# Mutational analysis of a minibinder against a dinitrogenase iron-molybdenum cofactor biosynthesis domain

A loop proline, flanked by a serine and a leucine, marked the binding site on the target, a dinitrogenase iron-molybdenum cofactor biosynthesis domain-containing protein from Lentisphaerota. All structures and binding outcomes were computed, not measured.

Target sequence: MRIAVTIMKSTERISPLFEASALAVVVDRCRGRLVSETELSLPGDVIGKLDTLRAAGADVLLCGAIANDSAALAQQRGLRVFSFASGAWREVLADWRPRRHLQSCHLMPGCCQQHRRCCHQPTRRKS

Starting minibinder, 83 residues: GLKREFERQMSEALALMSGYPASVRQFLKDMFLEIGENAKKLTKKTIKSVLKAMKSVFKKIMSKKSRKSLAKKLKKFFKKLLK

The two are predicted to dock like this:
């Protein structure tokens, strides 16, 4: 499984806004073990970002805030989107599971625990 | 130049956020930093998407007063960038 995480290299944190991101790390995980990490430069446009991630073989996008239009485009390209993540990207990825929503400590501060409407998370169904 | 002007606008916006939790202020700081670092790569179409997504974030984490002040500053900045 290849997981793309949009990041800010300067802070090593998840890119807070997918549409403004310029860098991703694609992590290859096999049977729960980390196989590789690869940095990818992203173009400025959303479609170009998504095509870059898919060309790298990403199955999952773990990102910060993302507009509904951009998330829909990602899903149409076969990416499972786990959005509104926040924090140190290695810590958030270590907590990430394909069948779980992220815990509230790894969600954007405005994502209310009572209502998860501010966060775009895939369903708990099989991929 | 443009990066320094954006950093000035960001500093003023963060001063308005002094009453918010540290996690909210850090998230906003990262967002402004990311936009400033990547401004050269942003196209006109991308800037529109960025502004739309930022407005959605601001609604979730800021008061109405803070959102209006910040939105005005960002609109002016991005208008200059698009020229």
């Amino acid at each position: 499984m290849r997981i793309a995480v949009t990041i800010m290299k300067s802070t090593e944190r998840i890119s807070p806004l997918f549409e403004a991101s310029a860098l991703a790390v694609v992590v290859d995980r096999c049977r729960g073990r980390l196989v590789s990490e690869t940095e990818l430069s992203l173009p400025g446009d959303v479609i170009g970002k998504l095509d870059t991630l898919r060309a790298a073989g990403a199955d999952v996008l773990l990102c910060g805030a993302i507009a509904n239009d951009s998330a829909a485009l990602a899903q149409q390209r076969g990416l499972r989107v786990f959005s509104f993540a926040s924090g140190a990207w290695r810590e958030v990825l270590a907590d990430w599971r394909p069948r779980r929503h992220l815990q509230s400590c790894h969600l954007m501060p405005g994502c209310c625990q009572q209502h998860r409407r501010c966060c775009h998370q895939p369903t708990r169904r099989k991929s | 130049g443009l990066k320094r002007e954006f950093e000035r606008q960001m500093s003023e916006a963060l001063a308005l956020m002094s009453g918010y939790p540290a996690s909210v202020r850090q998230f906003l700081k990262d967002m402004f930093l990311e936009i400033g670092e990547n401004a050269k790569k942003l196209t006109k179409k991308t800037i529109k998407s960025v502004l739309k997504a930022m407005k959605s974030v601001f609604k979730k984490i800021m008061s109405k007063k803070s959102r209006k002040s910040l939105a005005k500053k960002l609109k002016k900045f991005f208008k200059k960038l698009l020229k």

In the starting model, binder helix 2 ran across target M8, P16 and A20, while helix 3 lay against target L17, E19 and D69. Mutations always refer to the binder, and each trial was compared with the parent sequence, the best design up to that point.

## 1. V24I, M31W and N38H

The V24I/M31W/N38H variant was predicted to associate far less readily than the parent sequence. In helix 2, V24 had rested on target P109, M31 had covered P16, and N38 had touched A22 and hydrogen-bonded to the A20 backbone. The variant could not be placed reliably. All three side chains grew, so crowding was a possible cause.

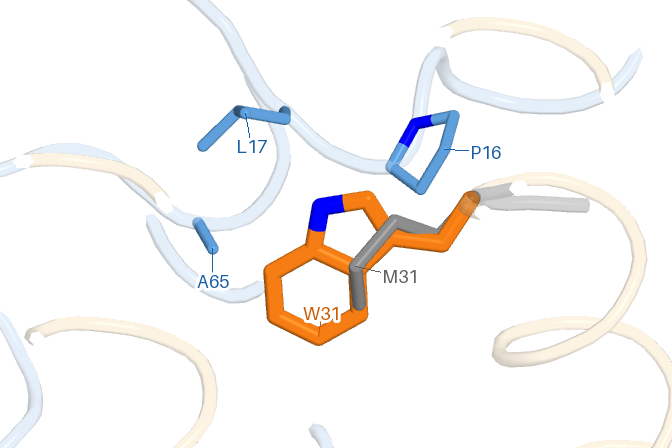
M31W near target P16, L17 and A65, with the old side chain gray, the new one orange and target residues blue. Here and below, any dashes link polar atoms that lie close in one sampled model; the text goes by what most predictions agree on, which may be fewer bonds.

## 2. M31W and V57F

Modelling of M31W with V57F indicated impaired binding. M31 had contacted target P16, and V57 in helix 3 had contacted target M108. Again, no dependable pose emerged. Both variants containing W31 suggested that a rigid indole fitted less easily than flexible methionine, although neither isolated it.

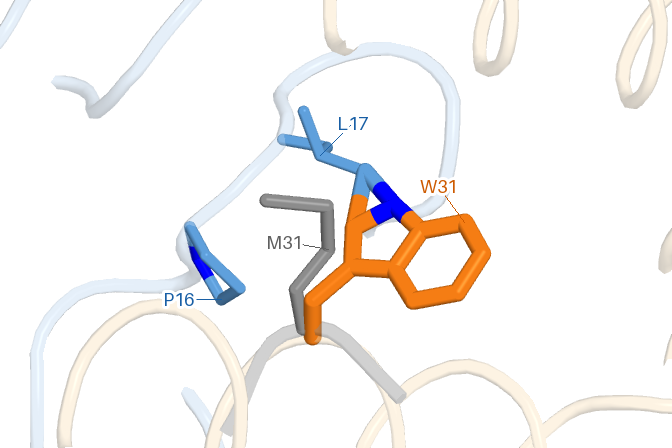
M31W beside target P16 and L17.

## 3. K41H and L42F

For K41H with L42F, predicted binding showed a gain over the parent sequence. K41, in helix 2, had hydrogen-bonded to the backbone of the target's L42, whereas H41 had no lasting partner. The binder's own L42, in the following loop, had made no stable contact, but F42 settled on target A20.

An aromatic face over alanine's small methyl group may have outweighed the lost bond, along with the lost contacts of V57 with target M108 and K60 with target C118. Both mutations were carried forward, with V57 now lying against target A65.

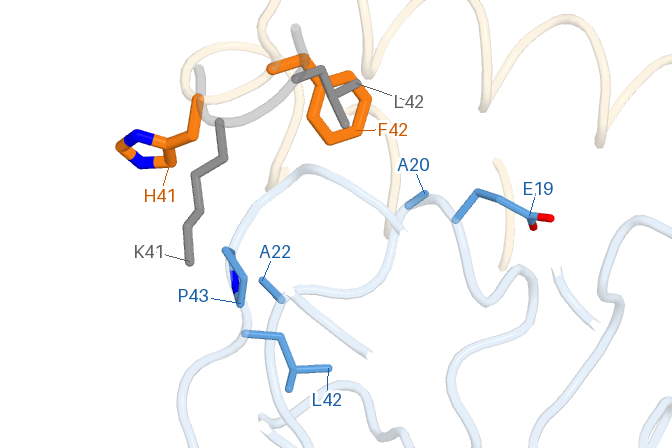
K41H and L42F with target E19, A20, A22, L42 and P43.

## 4. E34A and V57A

After E34A and V57A, the predicted affinity was lower. E34, in helix 2, had lain against target M8, S15, P16 and A20, hydrogen-bonding to S15 and the L17 backbone. Alanine, with no polar side-chain atoms, kept only the M8 and P16 contacts, and A57 merely grazed target A65. Either truncation could have contributed, and the parent was retained.

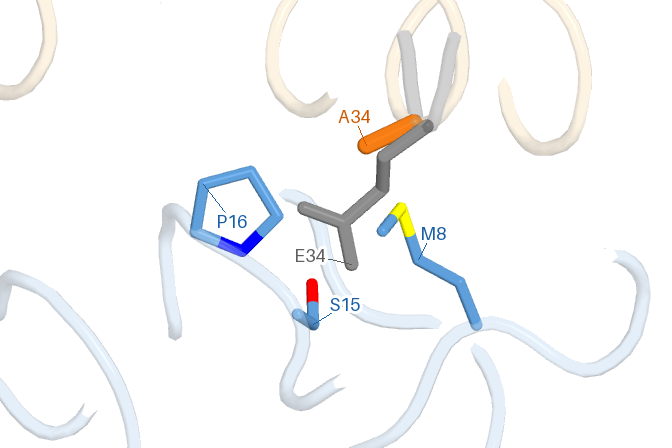
E34A near target M8, S15 and P16, with the old binder overlaid on the new pose.

## 5. S49F and V57I

The S49F/V57I variant was expected to bind less readily than its parent. In helix 3, S49 had only brushed target E19, whereas F49 lay against E19 and V46. I57 contacted target A65 as valine had. The contacts did not explain the decline.

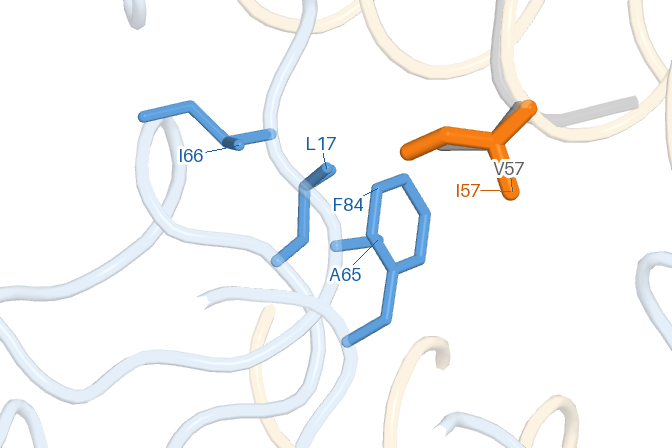
V57I among target L17, A65, I66 and F84, with the old binder overlaid on the new pose.

## 6. E34W and T46S

Calculations for E34W with T46S indicated severely impaired binding, and gave no reliable pose. Tryptophan replaced the carboxylate that had bonded to target S15 and L17 with a bulky ring system. T46, in helix 3, had touched target G44 and bonded to its backbone, and serine kept the hydroxyl but lacked the methyl. The change at position 34 seemed the likelier cause.

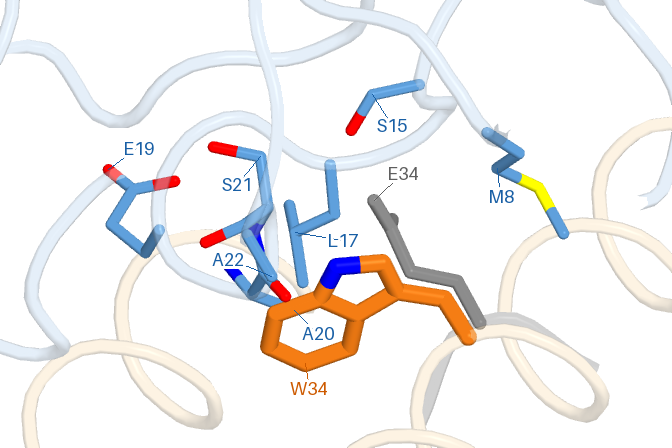
E34W near target M8, S15, L17 and E19 to A22, with the variant overlaid on the earlier pose.

## 7. K52R and V57F

With K52R and V57F, the modelled result was a loss relative to the parent sequence. Arginine preserved the salt bridge from helix 3 to target D69, while position 57 moved from target A65 to M108. Elsewhere, binder L33 left target M8 and binder A53 left target E19, though other contacts formed, including binder I35 with target L17. The larger side chains may have shifted the binder's seating.

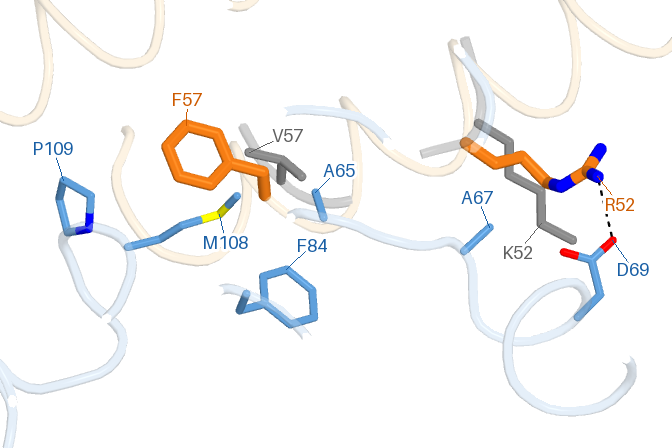
V57F and K52R near target A65, D69, F84 and M108, with the old binder overlaid on the new pose.

## 8. E34S and E37R

Following E34S and E37R, the computed affinity was much lower. The two helix 2 glutamates had supplied hydrogen bonds, E34 to target S15 and L17 and E37 to target S10. The variant had no trustworthy pose. Serine was probably too short to stand in for E34, and arginine reversed the charge at position 37.

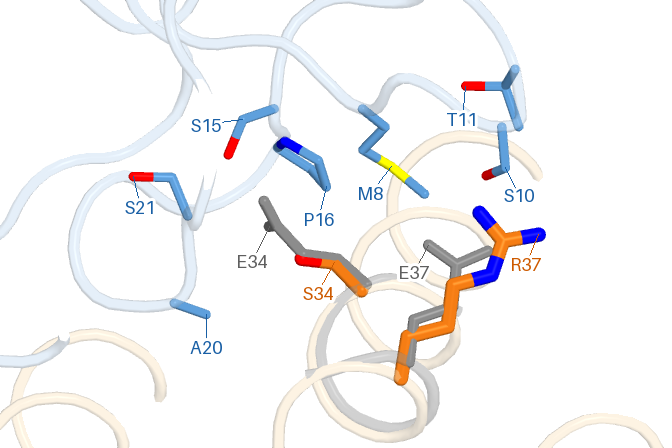
E34S and E37R near target M8, S10, S15 and P16, with the variant overlaid on the earlier pose.

## 9. Q26H and D30P

The Q26H/D30P variant associated less readily in the prediction. Neither residue at position 26 held a steady target contact. P30 still touched target P16 but could not reproduce the salt bridge from D30 to target R13, and binder L33 lost target M8. Proline also lacks a backbone NH and may have distorted helix 2.

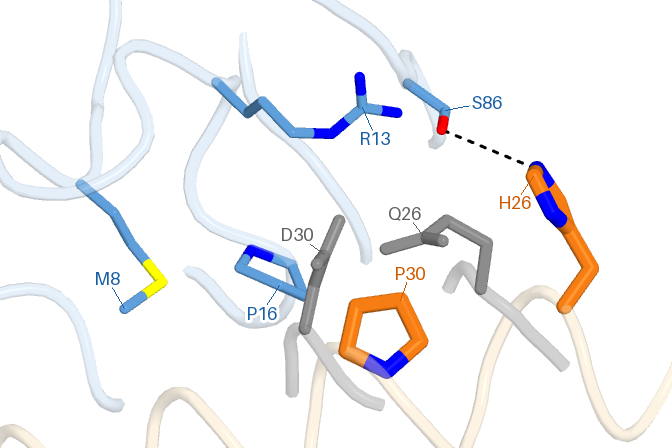
D30P and Q26H with target M8, R13, P16 and S86.

## 10. E37R and T46F

The model of E37R with T46F pointed to impaired binding. R37 lost the hydrogen bond to target S10 and only skimmed M8. F46 reached target A20 and G44 but gave up threonine's backbone bond. Binder F42 also left A20, possibly displaced by the new ring, while E34 lost its bond to target L17 and L33 left target M8.

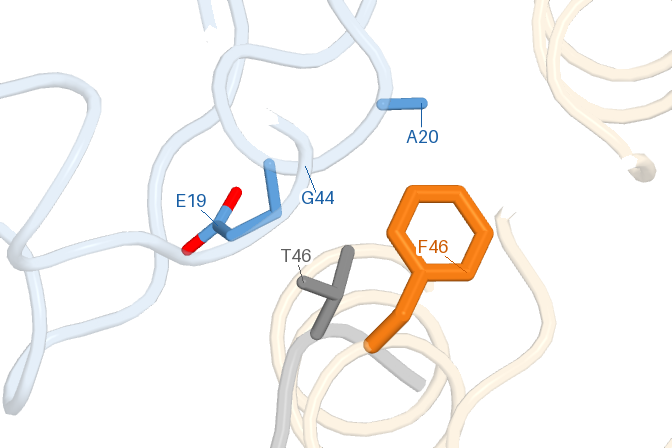
T46F near target E19, A20 and G44, with the old binder overlaid on the new pose.

## 11. E34L, I35L and N38P

For E34L, I35L and N38P together, the prediction was a large loss relative to the parent sequence. L34 still touched target M8, P16 and A20 but formed no hydrogen bonds. I35 had grazed target A20 and N38 had bonded to its backbone, whereas neither replacement held a contact. Binder F42 also left A20. Lost polar anchoring and a proline in helix 2 were both plausible causes.

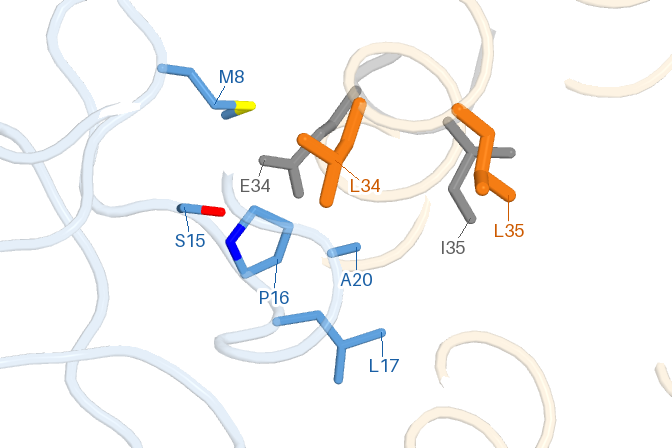
E34L and I35L near target M8, S15, P16, L17 and A20, with the old binder overlaid on the new pose.

## 12. D30H, E37M and V57Q

After D30H, E37M and V57Q, the expected affinity fell sharply, and the binder's position was uncertain. The mutations removed the carboxylates that had engaged target R13 and S10, and put a polar amide where valine had met target A65. Their separate effects could not be resolved.

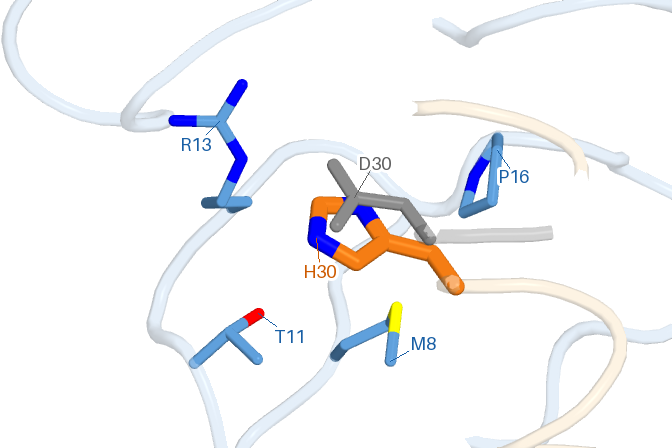
D30H near target M8, T11, R13 and P16, with the variant overlaid on the earlier pose.

## 13. L33H, E34L and N38H

The L33H/E34L/N38H variant was predicted to associate less readily than the parent sequence. H33 kept leucine's contact with target M8 and added T11 and a hydrogen bond to S10. However, L34 again lacked the bonds to target S15 and L17, and H38 traded the bond to the target A20 backbone for contact with A22. The additions apparently did not compensate.

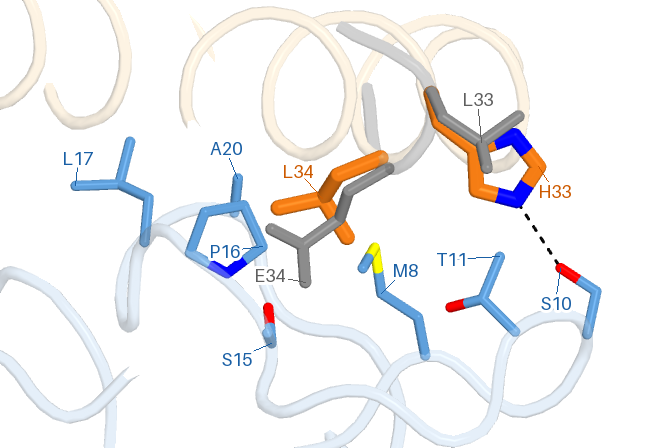
E34L and L33H near target M8, S10, T11, S15 and P16, with the old binder overlaid on the new pose.

## 14. S23K, A71L and K75R

Modelling of S23K, A71L and K75R indicated greatly improved binding. None of the original residues had a stable target contact. K23, in helix 2, just reached target S86, while L71 and R75 in helix 4 made no lasting contact. The interface therefore offered little explanation, and better helix stability or internal packing remained conjecture. All three mutations were carried forward.

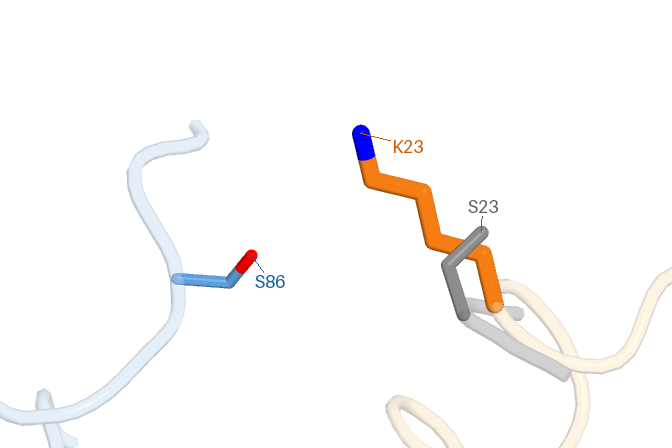
S23K beside target S86.

## 15. E34H, V50I and F78L

With E34H, V50I and F78L, computed binding showed a large loss against the new parent. H34 touched more of the target, adding S21, and kept the L17 backbone bond, but lost the bond to S15. I50 contacted target E19 and A20 as valine had, and position 78 in helix 4 remained without a partner. Histidine may have been a poor mimic of the carboxylate, although F78L could also have disturbed the fold.

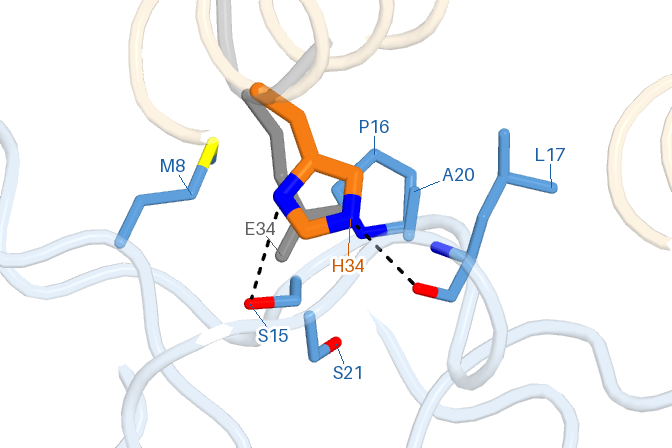
E34H near target M8, S15, P16, L17, A20 and S21, with the old binder overlaid on the new pose.

## 16. M31I and F78L

After M31I and F78L, the modelled affinity was lower. I31 covered target P16 and L17 like methionine, and L78 again made no stable target contact. Binder K45 gained target D45, but the salt bridge from D30 to target R13 disappeared, as did the contact of A53 with target L17. Either mutation might have altered how the helices sat.

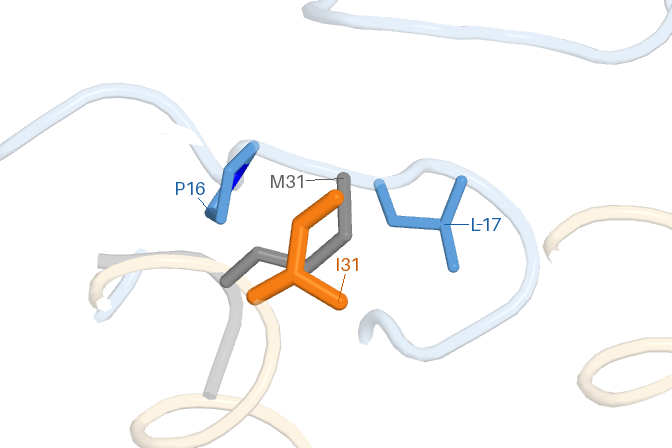
M31I beside target P16 and L17.

## 17. I35V and F42M

The I35V/F42M variant was expected to associate less readily than its parent. V35 still grazed target A20, and M42 lay on A20 as phenylalanine had. Contacts with target M108, P109 and C118 returned without a net benefit. The contacts left the decline unexplained, though a flexible thioether may have covered A20 less well than a ring.

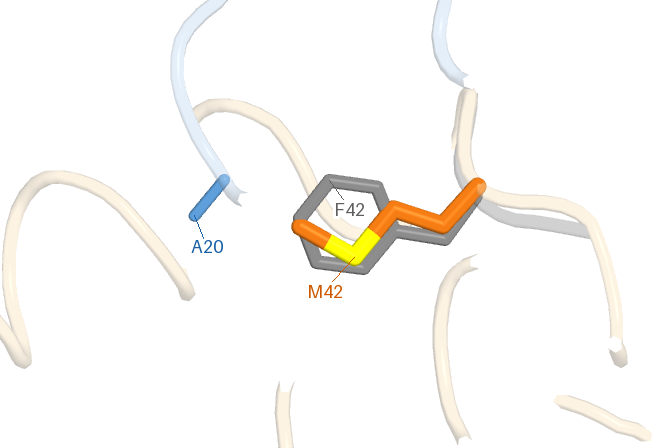
F42M beside target A20, with the old binder overlaid on the new pose.

## Final design and requirements of the target

The best design carried S23K, K41H, L42F, A71L and K75R. It was predicted to bind far better than the starting design, with a confidently modelled interface.

Final sequence: GLKREFERQMSEALALMSGYPAKVRQFLKDMFLEIGENAKHFTKKTIKSVLKAMKSVFKKIMSKKSRKSLLKKLRKFFKKLLK

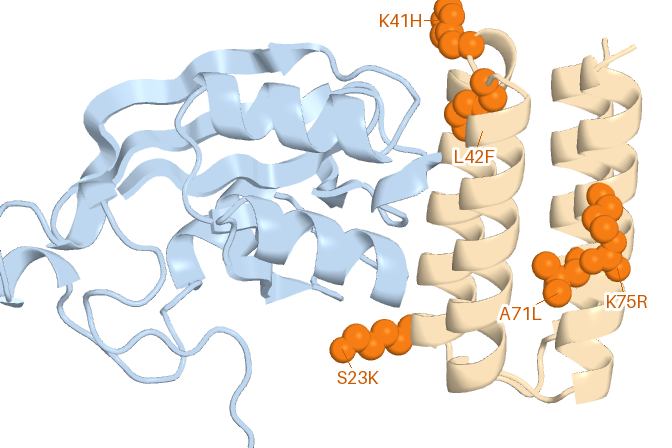
The final complex, with the target pale blue, the binder pale orange and side chains that differ from the start as orange spheres.

Mutations were always tested in groups, so preferences at single positions remained inferences. The predictions most consistently favored glutamate at binder position 34, bonded to target S15 and the L17 backbone, since every variant that replaced it fared worse. They also favored keeping the surrounding polar pairs: binder D30 with target R13, E37 with S10, N38 with the A20 backbone, T46 with the G44 backbone and K52 with D69.

The favored nonpolar surface placed binder F27 and M31 over target P16, L33 on M8, A53 and M54 on L17, and V50 and an aromatic F42 on A20. K23, L71 and R75 were favored as a set despite scarcely touching the target. The predictions disfavored variants with proline in helix 2, tryptophan or isoleucine at 31, arginine at 37, or replacements for V57 or F78, and those that exchanged the parent's hydrogen bonds for additional bulk.